The target is a bacterial ribonuclease H: MKDILYLFTDSSVNPQTKIAYGSYLYLSEKQINANDTSYLIKNKRFSNTSSTLAELQILLFALKEKELSSYTLVIYTDCQNIIGLNNRRSKFEQNDYYSKSNKKIKNHLYYKEFFTLFDAIDCSFIKVKGHKKTAEKSSIDRIFSLVDKNAREHLRSEFLQEK

The starting design is a 91-residue minibinder: SSGLNLEGLSPEELREARRIAAEQERNDAKVDALEARVRALKVPNTEEVMRVLDQARAQRDDLKNVRALIAVAQQLTQGLAERQEQQRRRQ

The predicted pose of the binder on its target:
């Protein structure tokens, strides 16, 4: 039986500059109940991107940054587009990723990479719902908030430094 | 149950749709059984396993994700049961 590993990803994008920071956090089952995990959060800068693409980019980056073959991975995201990708896979593949306008769907290469990694990794997805009241927040919700905050703070710091 | 739309399906597509629906029903039953087992333990710290089970219900059409979520829930439930037994022996 493989050990469970948790992955949290989120991103923040400036739509005017198209710069984003993605943040990710790997936690073991024991670490998920720890008091302070913020020092373990890692991040990555992306340029020429969008809010939807950045969410996928940080997930793909995180999945490639760690050897995952010995784990059962549980991925937390608030991105509905990621949650829904597996349901859209059959239609994408049947149409060879063409839209009705006879062009490849935007970002189709990232979608192909997602499906390749998802087939290779023993993983599952859980959507984090936003805007919960403080009394309703679990430890998972608090951890996700730290990841979200990390992305937002790095993005904000970049623009303050560029004055 | 269903949003299954059978109109216009070939015989092969219809058989596949029925196979999918049967697996979805089996998965729903596994989720229900696991929830009942967790509640019967009467232990704290069940929020993670309940979240996994809720997600399996919400994404029931994604058979691969649901299979993985059920496996995670089974493992989490066993861990809860083992910790409860360890606490009972210490008291």
């Amino acid at each position: 039986m493989k050990d469970i590993l948790y992955l949290f990803t989120d991103s923040s994008v400036n739509p005017q500059t198209k710069i984003a920071y993605g943040s990710y956090l790997y936690l073991s089952e024991k670490q998920i109940n720890a008091n302070d995990t913020s020092y373990l959060i890692k991040n990555k800068r992306f340029s020429n991107t969008s809010s939807t693409l950045a969410e996928l980019q940080i997930l793909l980056f995180a999945l490639k940054e760690k050897e995952l073959s010995s784990y059962t991975l549980v991925i937390y995201t608030d991105c509905q587009n990621i949650i829904g990708l597996n349901n859209r896979r059959s239609k994408f593949e049947q149409n060879d990723y063409y839209s009705k306008s006879n062009k490849k769907i935007k970002n189709h290469l990232y979608y192909k990479e997602f499906f390749t990694l998802f087939d290779a990794i023993d993983c599952s997805f859980i959507k984090v719902k936003g805007h919960k009241k403080t009394a309703e927040k679990s430890s998972i919700d608090r951890i996700f908030s730290l990841v979200d905050k990390n992305a937002r703070e790095h993005l904000r710091s970049e623009f303050l430094q560029e004055k | 149950s269903s949003g299954l739309n059978l109109e216009g399906l070939s015989p092969e597509e219809l058989r596949e749709a029925r196979r999918i629906a049967a697996e979805q029903e089996r998965n729903d039953a596994k989720v229900d059984a696991l929830e009942a087992r967790v509640r019967a333990l009467k232990v704290p710290n069940t929020e993670e396993v309940m979240r996994v089970l809720d997600q399996a219900r919400a994404q029931r059409d994604d058979l691969k994700n649901v299979r993985a979520l059920i496996a995670v829930a089974q493992q989490l439930t066993q861990g809860l049961a083992e910790r409860q037994e360890q606490q009972r022996r210490r008291q």

The site centers on target strands carrying Ile4, Tyr6, Val74, Tyr76 and the stretch from Cys123 to Lys127. The binder's second helix reaches from these strands to target Ser138, Ile140 and Asp141, the following loop meets target Ile83, and the third helix runs from target Phe118 to Met1. All structures and changes in binding described here are computed, not measured. Each candidate is made from, and compared with, the working design, meaning the best one so far.

The first candidate is R51Q + Q55R, in the second helix. Binder Arg51 lies against target Tyr76, Ile126 and Ile140, hydrogen-bonds to Ser138 and forms a salt bridge with Asp141. Binder Gln55 touches target Ile126 and bonds to the Lys127 backbone. Predicted affinity falls sharply, and no reliable complex emerges. Moving the arginine one turn along probably disrupts both sets of contacts, though the swaps cannot be judged separately.

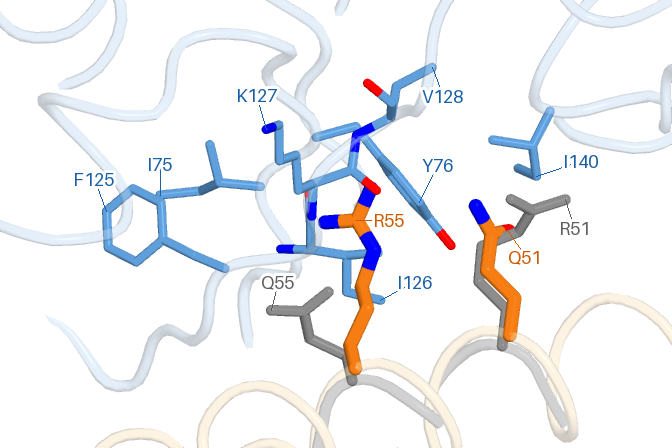
R51Q + Q55R laid onto the earlier pose, with old side chains gray, new ones orange, and target residues including Tyr76, Ile126 and Ile140 blue. These views use one predicted model apiece and draw its polar contacts as dashes; the description keeps to bonds found in a majority of the models.

Q59Y + K64R changes the loop and third helix. Binder Gln59 rests on target Ile83, while binder Lys64 touches target Phe118 and pairs with Asp119. The combination is computed to be favorable and becomes the working design. Tyr59 adds a hydrogen bond to target Gln80, and Arg64 adds one to the Phe118 backbone, despite approaching the target's positive Arg89. Both keep the old contacts, so either added bond may contribute.

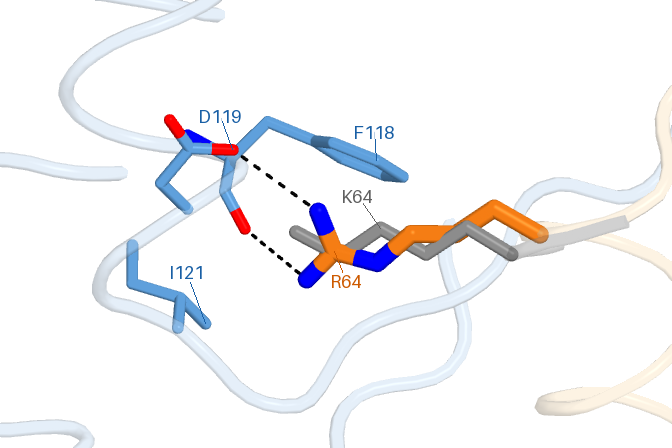
K64R beside target Phe118, Asp119 and Ile121.

E48Q + R64K neutralizes second-helix Glu48, which hydrogen-bonds to target Tyr6 near Glu29, and replaces the arginine that contacts target Phe118 and Asp119. Predicted affinity falls a long way. The binder adopts a different pose, with Gln48 against target Ile4 and Glu29 and Lys64 only grazing target Asn87. Because lysine was compatible with the starting pose, suspicion falls on E48Q, but that swap is not isolated.

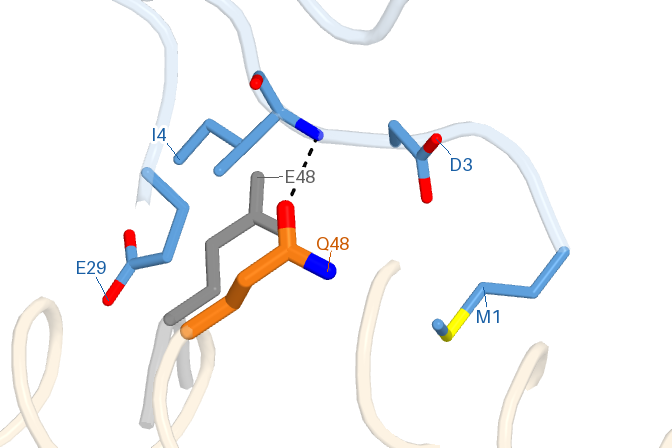
E48Q near target Ile4 and Glu29, with the old binder laid onto the new pose.

In the third helix, L69K replaces a leucine lying on target Ser124 and Ile126. This swap is computed to be strongly unfavorable, and the binder cannot be placed with confidence. The likely cost is burying a charge where a nonpolar side chain covered the strand.

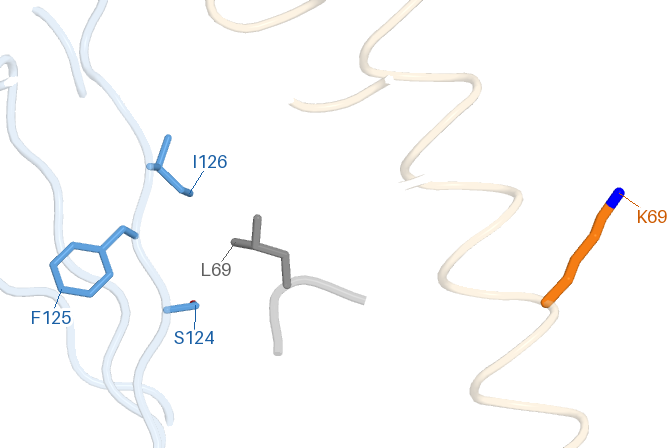
L69K laid onto the earlier pose, by target Ser124, Phe125 and Ile126.

Y59F + R83Y removes the hydroxyl from binder Tyr59, which contacts target Gln80 and Ile83, and replaces third-helix Arg83, which has no steady partner on the target. Predicted affinity is essentially unchanged, and the working design stays. Phe59 loses the Gln80 bond but touches target Ile83 and Phe125, while Tyr83 finds no lasting contact. Elsewhere, binder Arg64 gains a bond to the target Cys123 backbone and binder Arg51 loses its salt bridge. The ring at 59 may matter more than its hydroxyl, or gains and losses may cancel.

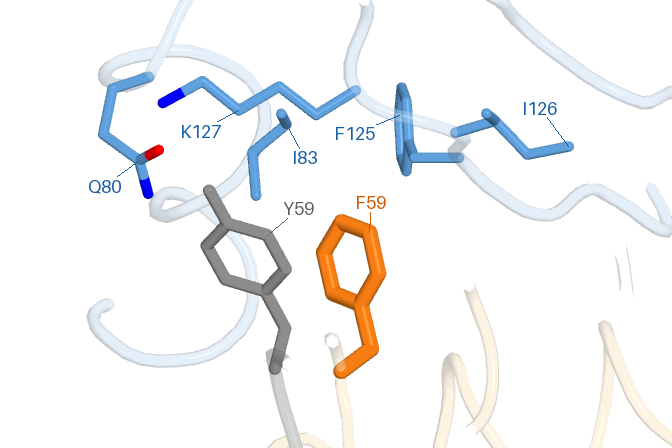
Y59F among target Gln80, Ile83 and Phe125.

L69Q + Q75M alters two third-helix residues. Binder Leu69 covers target Ser124 and Ile126, and binder Gln75 touches target Met1 and Ile4 while bonding to the Lys2 backbone. Predicted affinity falls steeply, leaving no trustworthy pose. Glutamine at 69 would weaken a nonpolar contact, and methionine at 75 lacks the bonding amide, so either could be responsible.

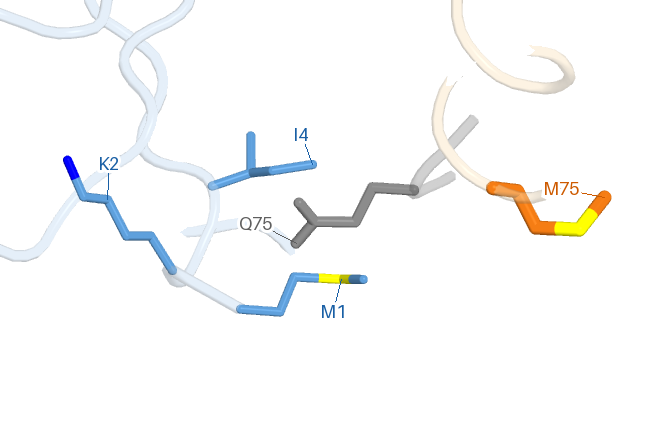
Q75M laid onto the earlier pose, next to target Met1, Lys2 and Ile4.

E48K + Q55Y reverses the charge of binder Glu48, by target Tyr6 and Glu29, and puts a ring in place of binder Gln55, by target Ile126 and Lys127. The pair is computed to be highly unfavorable, with no dependable placement. Lysine might seem suited to Glu29, but any benefit is apparently outweighed, perhaps by lost hydrogen bonds or the tyrosine's bulk.

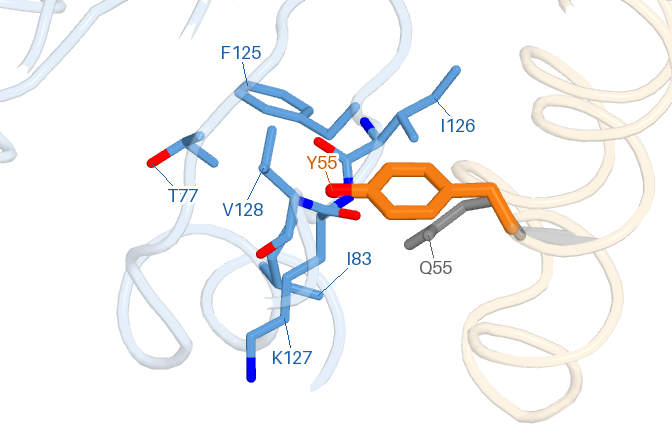
Q55Y laid onto the earlier pose, near target Phe125, Ile126 and Lys127.

V72S + Q75Y acts where binder Val72 meets target Val74 and binder Gln75 meets target Met1, Lys2 and Ile4. There is a large fall in predicted affinity, and the binding mode becomes uncertain. Serine plausibly gives up nonpolar packing, while tyrosine is unlikely to reproduce glutamine's bond to the backbone.

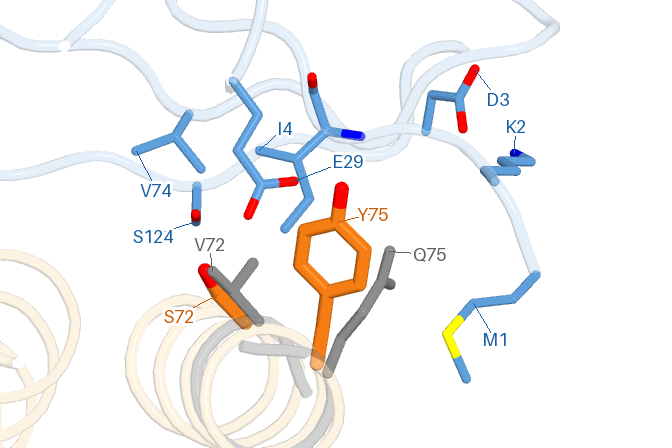
V72S + Q75Y laid onto the earlier pose, with target Met1, Lys2, Ile4 and Val74.

D62S + R64F replaces the binder's loop residue Asp62, which only brushes target Ile83, Asn86 and Asn87, and its Arg64, which engages target Phe118 and Asp119. The candidate is computed to be very unfavorable and yields no credible complex. Phenylalanine can supply neither arginine's hydrogen bond nor its salt bridge, although the loop swap may cost as much.

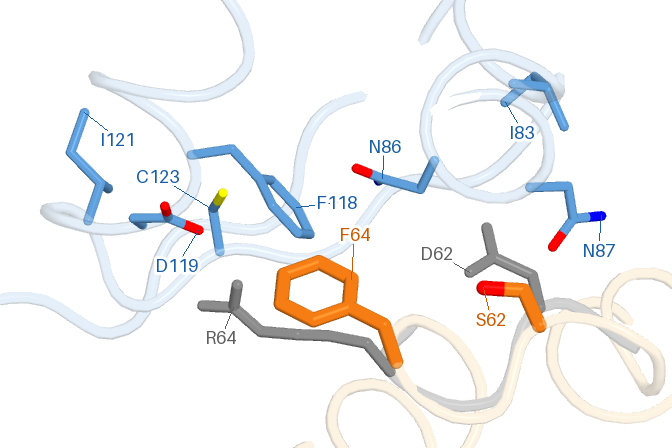
D62S + R64F laid onto the earlier pose, near target Asn86, Asn87, Phe118 and Asp119.

V72I adds one carbon to the binder valine resting on target Val74. Predicted affinity falls markedly. Ile72 still touches Val74 and also reaches target Thr72, so the contacts alone do not explain the loss. There may be little spare room between helix and strand here.

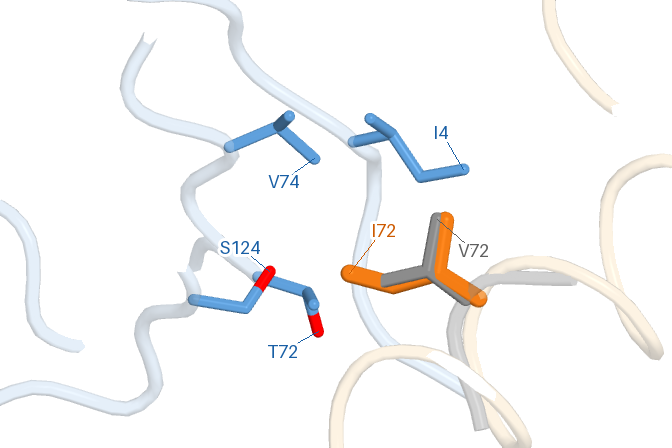
V72I facing target Ile4, Thr72, Val74 and Ser124.

D62N turns the binder's loop aspartate, in glancing contact with target Ile83, Asn86 and Asn87, into its neutral amide. It is computed to be strongly unfavorable, and no clear pose remains. Such light contacts do not account for this. The carboxylate might stabilize the binder's turn into the third helix or provide useful charge.

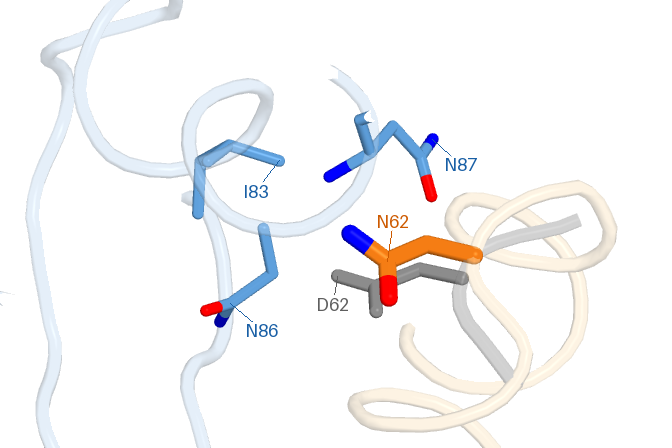
D62N laid onto the earlier pose, beside target Ile83, Asn86 and Asn87.

R51E reverses the charge of binder Arg51, which lies on target Tyr76 and Ile140, near Lys132, and bonds to Ser138 and Asp141. Predicted affinity falls heavily. Glu51 touches only target Ile126, and binder Val52 loses its own contact with that residue. Despite the nearby lysine, this part of the target seems to prefer a long, positive side chain that can pair with Asp141.

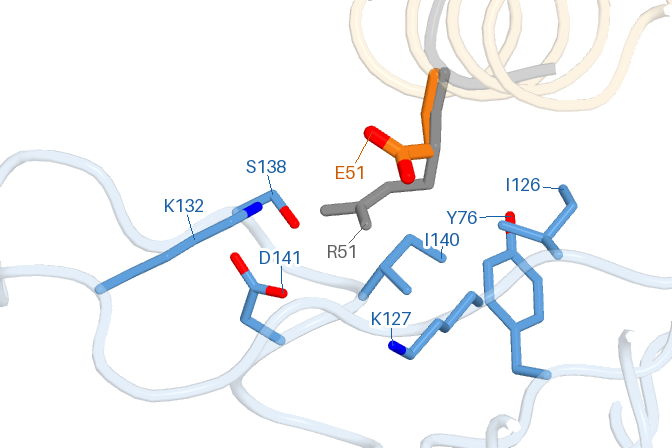
R51E among target Tyr76, Ile126, Lys132, Ser138, Ile140 and Asp141.

E48L + V52L places two leucines in the second helix, where Glu48 bonds to target Tyr6 close to Glu29 and Val52 touches target Ile126. Predicted affinity rises, and both swaps enter the working design. Leu48 nestles against target Tyr6, Ile32 and Ile140, Leu52 spans target Val74 and Ile126, and binder Glu47 gains a bond to the target Ser139 backbone. Filling a nonpolar patch while removing repulsion from Glu29 is a plausible reason, though the pair does not show each swap's share.

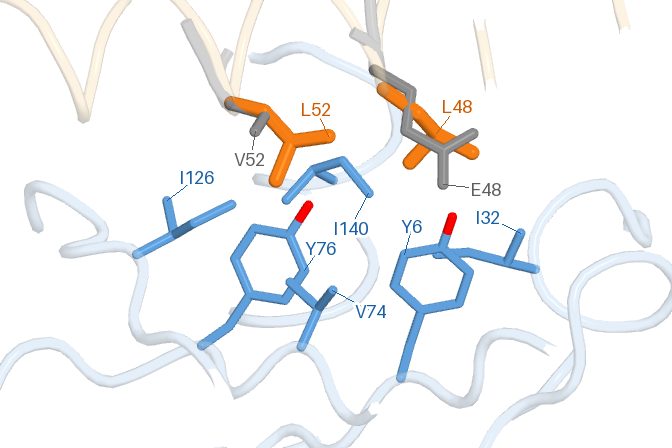
E48L + V52L with target Tyr6, Ile32, Val74, Ile126 and Ile140.

R64L + N65D changes neighbors in the third helix. Binder Arg64 now lies on target Phe118 near Arg89, and binder Asn65 contacts target Ser124 and Phe125, bonding to the latter's backbone. The result is computed to be much less favorable, without a reliable pose. Aspartate lacks asparagine's hydrogen-bond donor and leucine lacks arginine's reach, either of which could loosen this end of the helix.

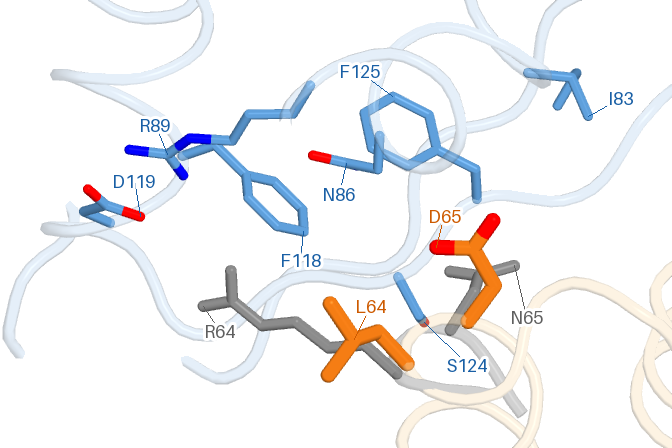
R64L + N65D laid onto the earlier pose, by target Arg89, Phe118, Ser124 and Phe125.

N65L + V72F replaces binder Asn65, bonded to target Phe125, and binder Val72, now touching target Ile4 and Val74. Predicted affinity falls far, and the binder's position is unresolved. Leucine cannot make the backbone bond, and a ring at 72 may crowd a spot where even isoleucine fared poorly.

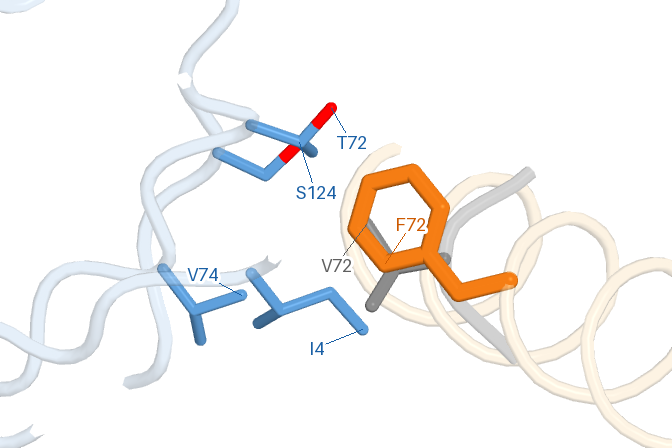
V72F near target Ile4, Thr72, Val74 and Ser124.

L52A trims the binder leucine that spans target Val74 and Ile126. The swap is computed to be favorable and is carried forward. Ala52 hardly reaches Ile126, but binder Arg64 gains bonds to the backbone of target Phe118 and Ile121, and binder Leu48 adds a contact with target Glu29. A few packing contacts elsewhere disappear. A small residue here may let the helices settle better against the target.

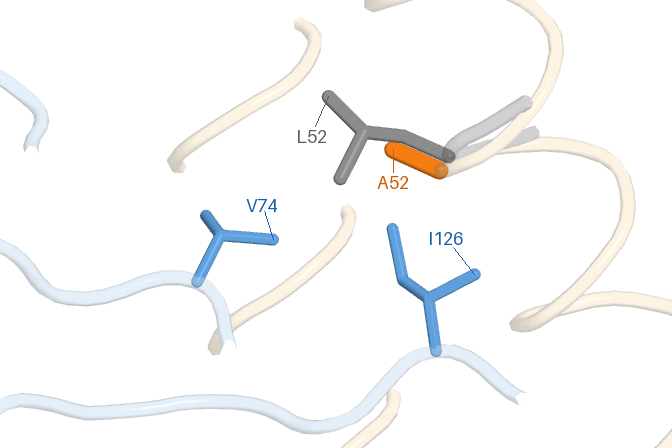
L52A opposite target Val74 and Ile126.

R64I + N65Q replaces binder Arg64, bonded to the backbone of target Phe118, Ile121 and Cys123, and lengthens binder Asn65, which sits on target Ser124 and Phe125. Predicted affinity falls greatly. Gln65 keeps the bond to the Phe125 backbone, but Ile64 makes no steady contact, and binder Leu48 and Arg83 both lose touch with target Glu29. Losing arginine's bonds is the likeliest cause, though the longer amide may contribute.

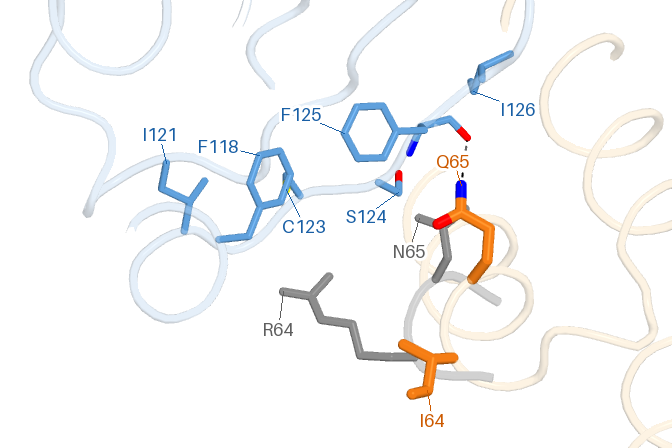
R64I + N65Q with target Phe118, Ile121, Cys123, Ser124 and Phe125.

The best design of the series differs from the start by E48L + V52A + Q59Y + K64R. Its predicted affinity is far higher, and its interface is modelled with confidence.

Its sequence is: SSGLNLEGLSPEELREARRIAAEQERNDAKVDALEARVRALKVPNTELVMRALDQARAYRDDLRNVRALIAVAQQLTQGLAERQEQQRRRQ

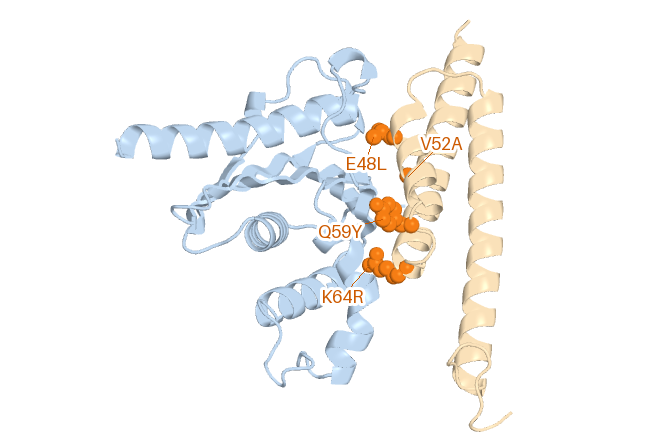
The whole final complex, with the target pale blue, the binder pale orange and the side chains that differ from the start as orange spheres.

The predictions favor a binder that covers the target's strands with modest nonpolar side chains and hydrogen-bonds to the exposed backbone around them. Binder Leu69 covers target Ser124 and Ile126, binder Val72 meets target Val74, and binder Leu48 fits among target Tyr6, Ile32 and Ile140. Alanine is preferred to leucine at binder position 52, and either tyrosine or phenylalanine appears acceptable at 59, against target Ile83.

Among polar residues, the predictions favor arginine at binder position 51, facing target Ser138 and Asp141, and aspartate at 62, for reasons the contacts leave open. They also favor binder Arg64, Gln55, Asn65 and Gln75, which bond to the target backbone at Phe118, Lys127, Phe125 and Lys2 respectively, although the evidence for these four comes only from paired swaps. The changes to avoid, on this computed evidence, are an acid at 51, a neutral residue at 62, polarity at 69, extra bulk at 72, and nonpolar replacements for the side chains that bond to the target's backbone.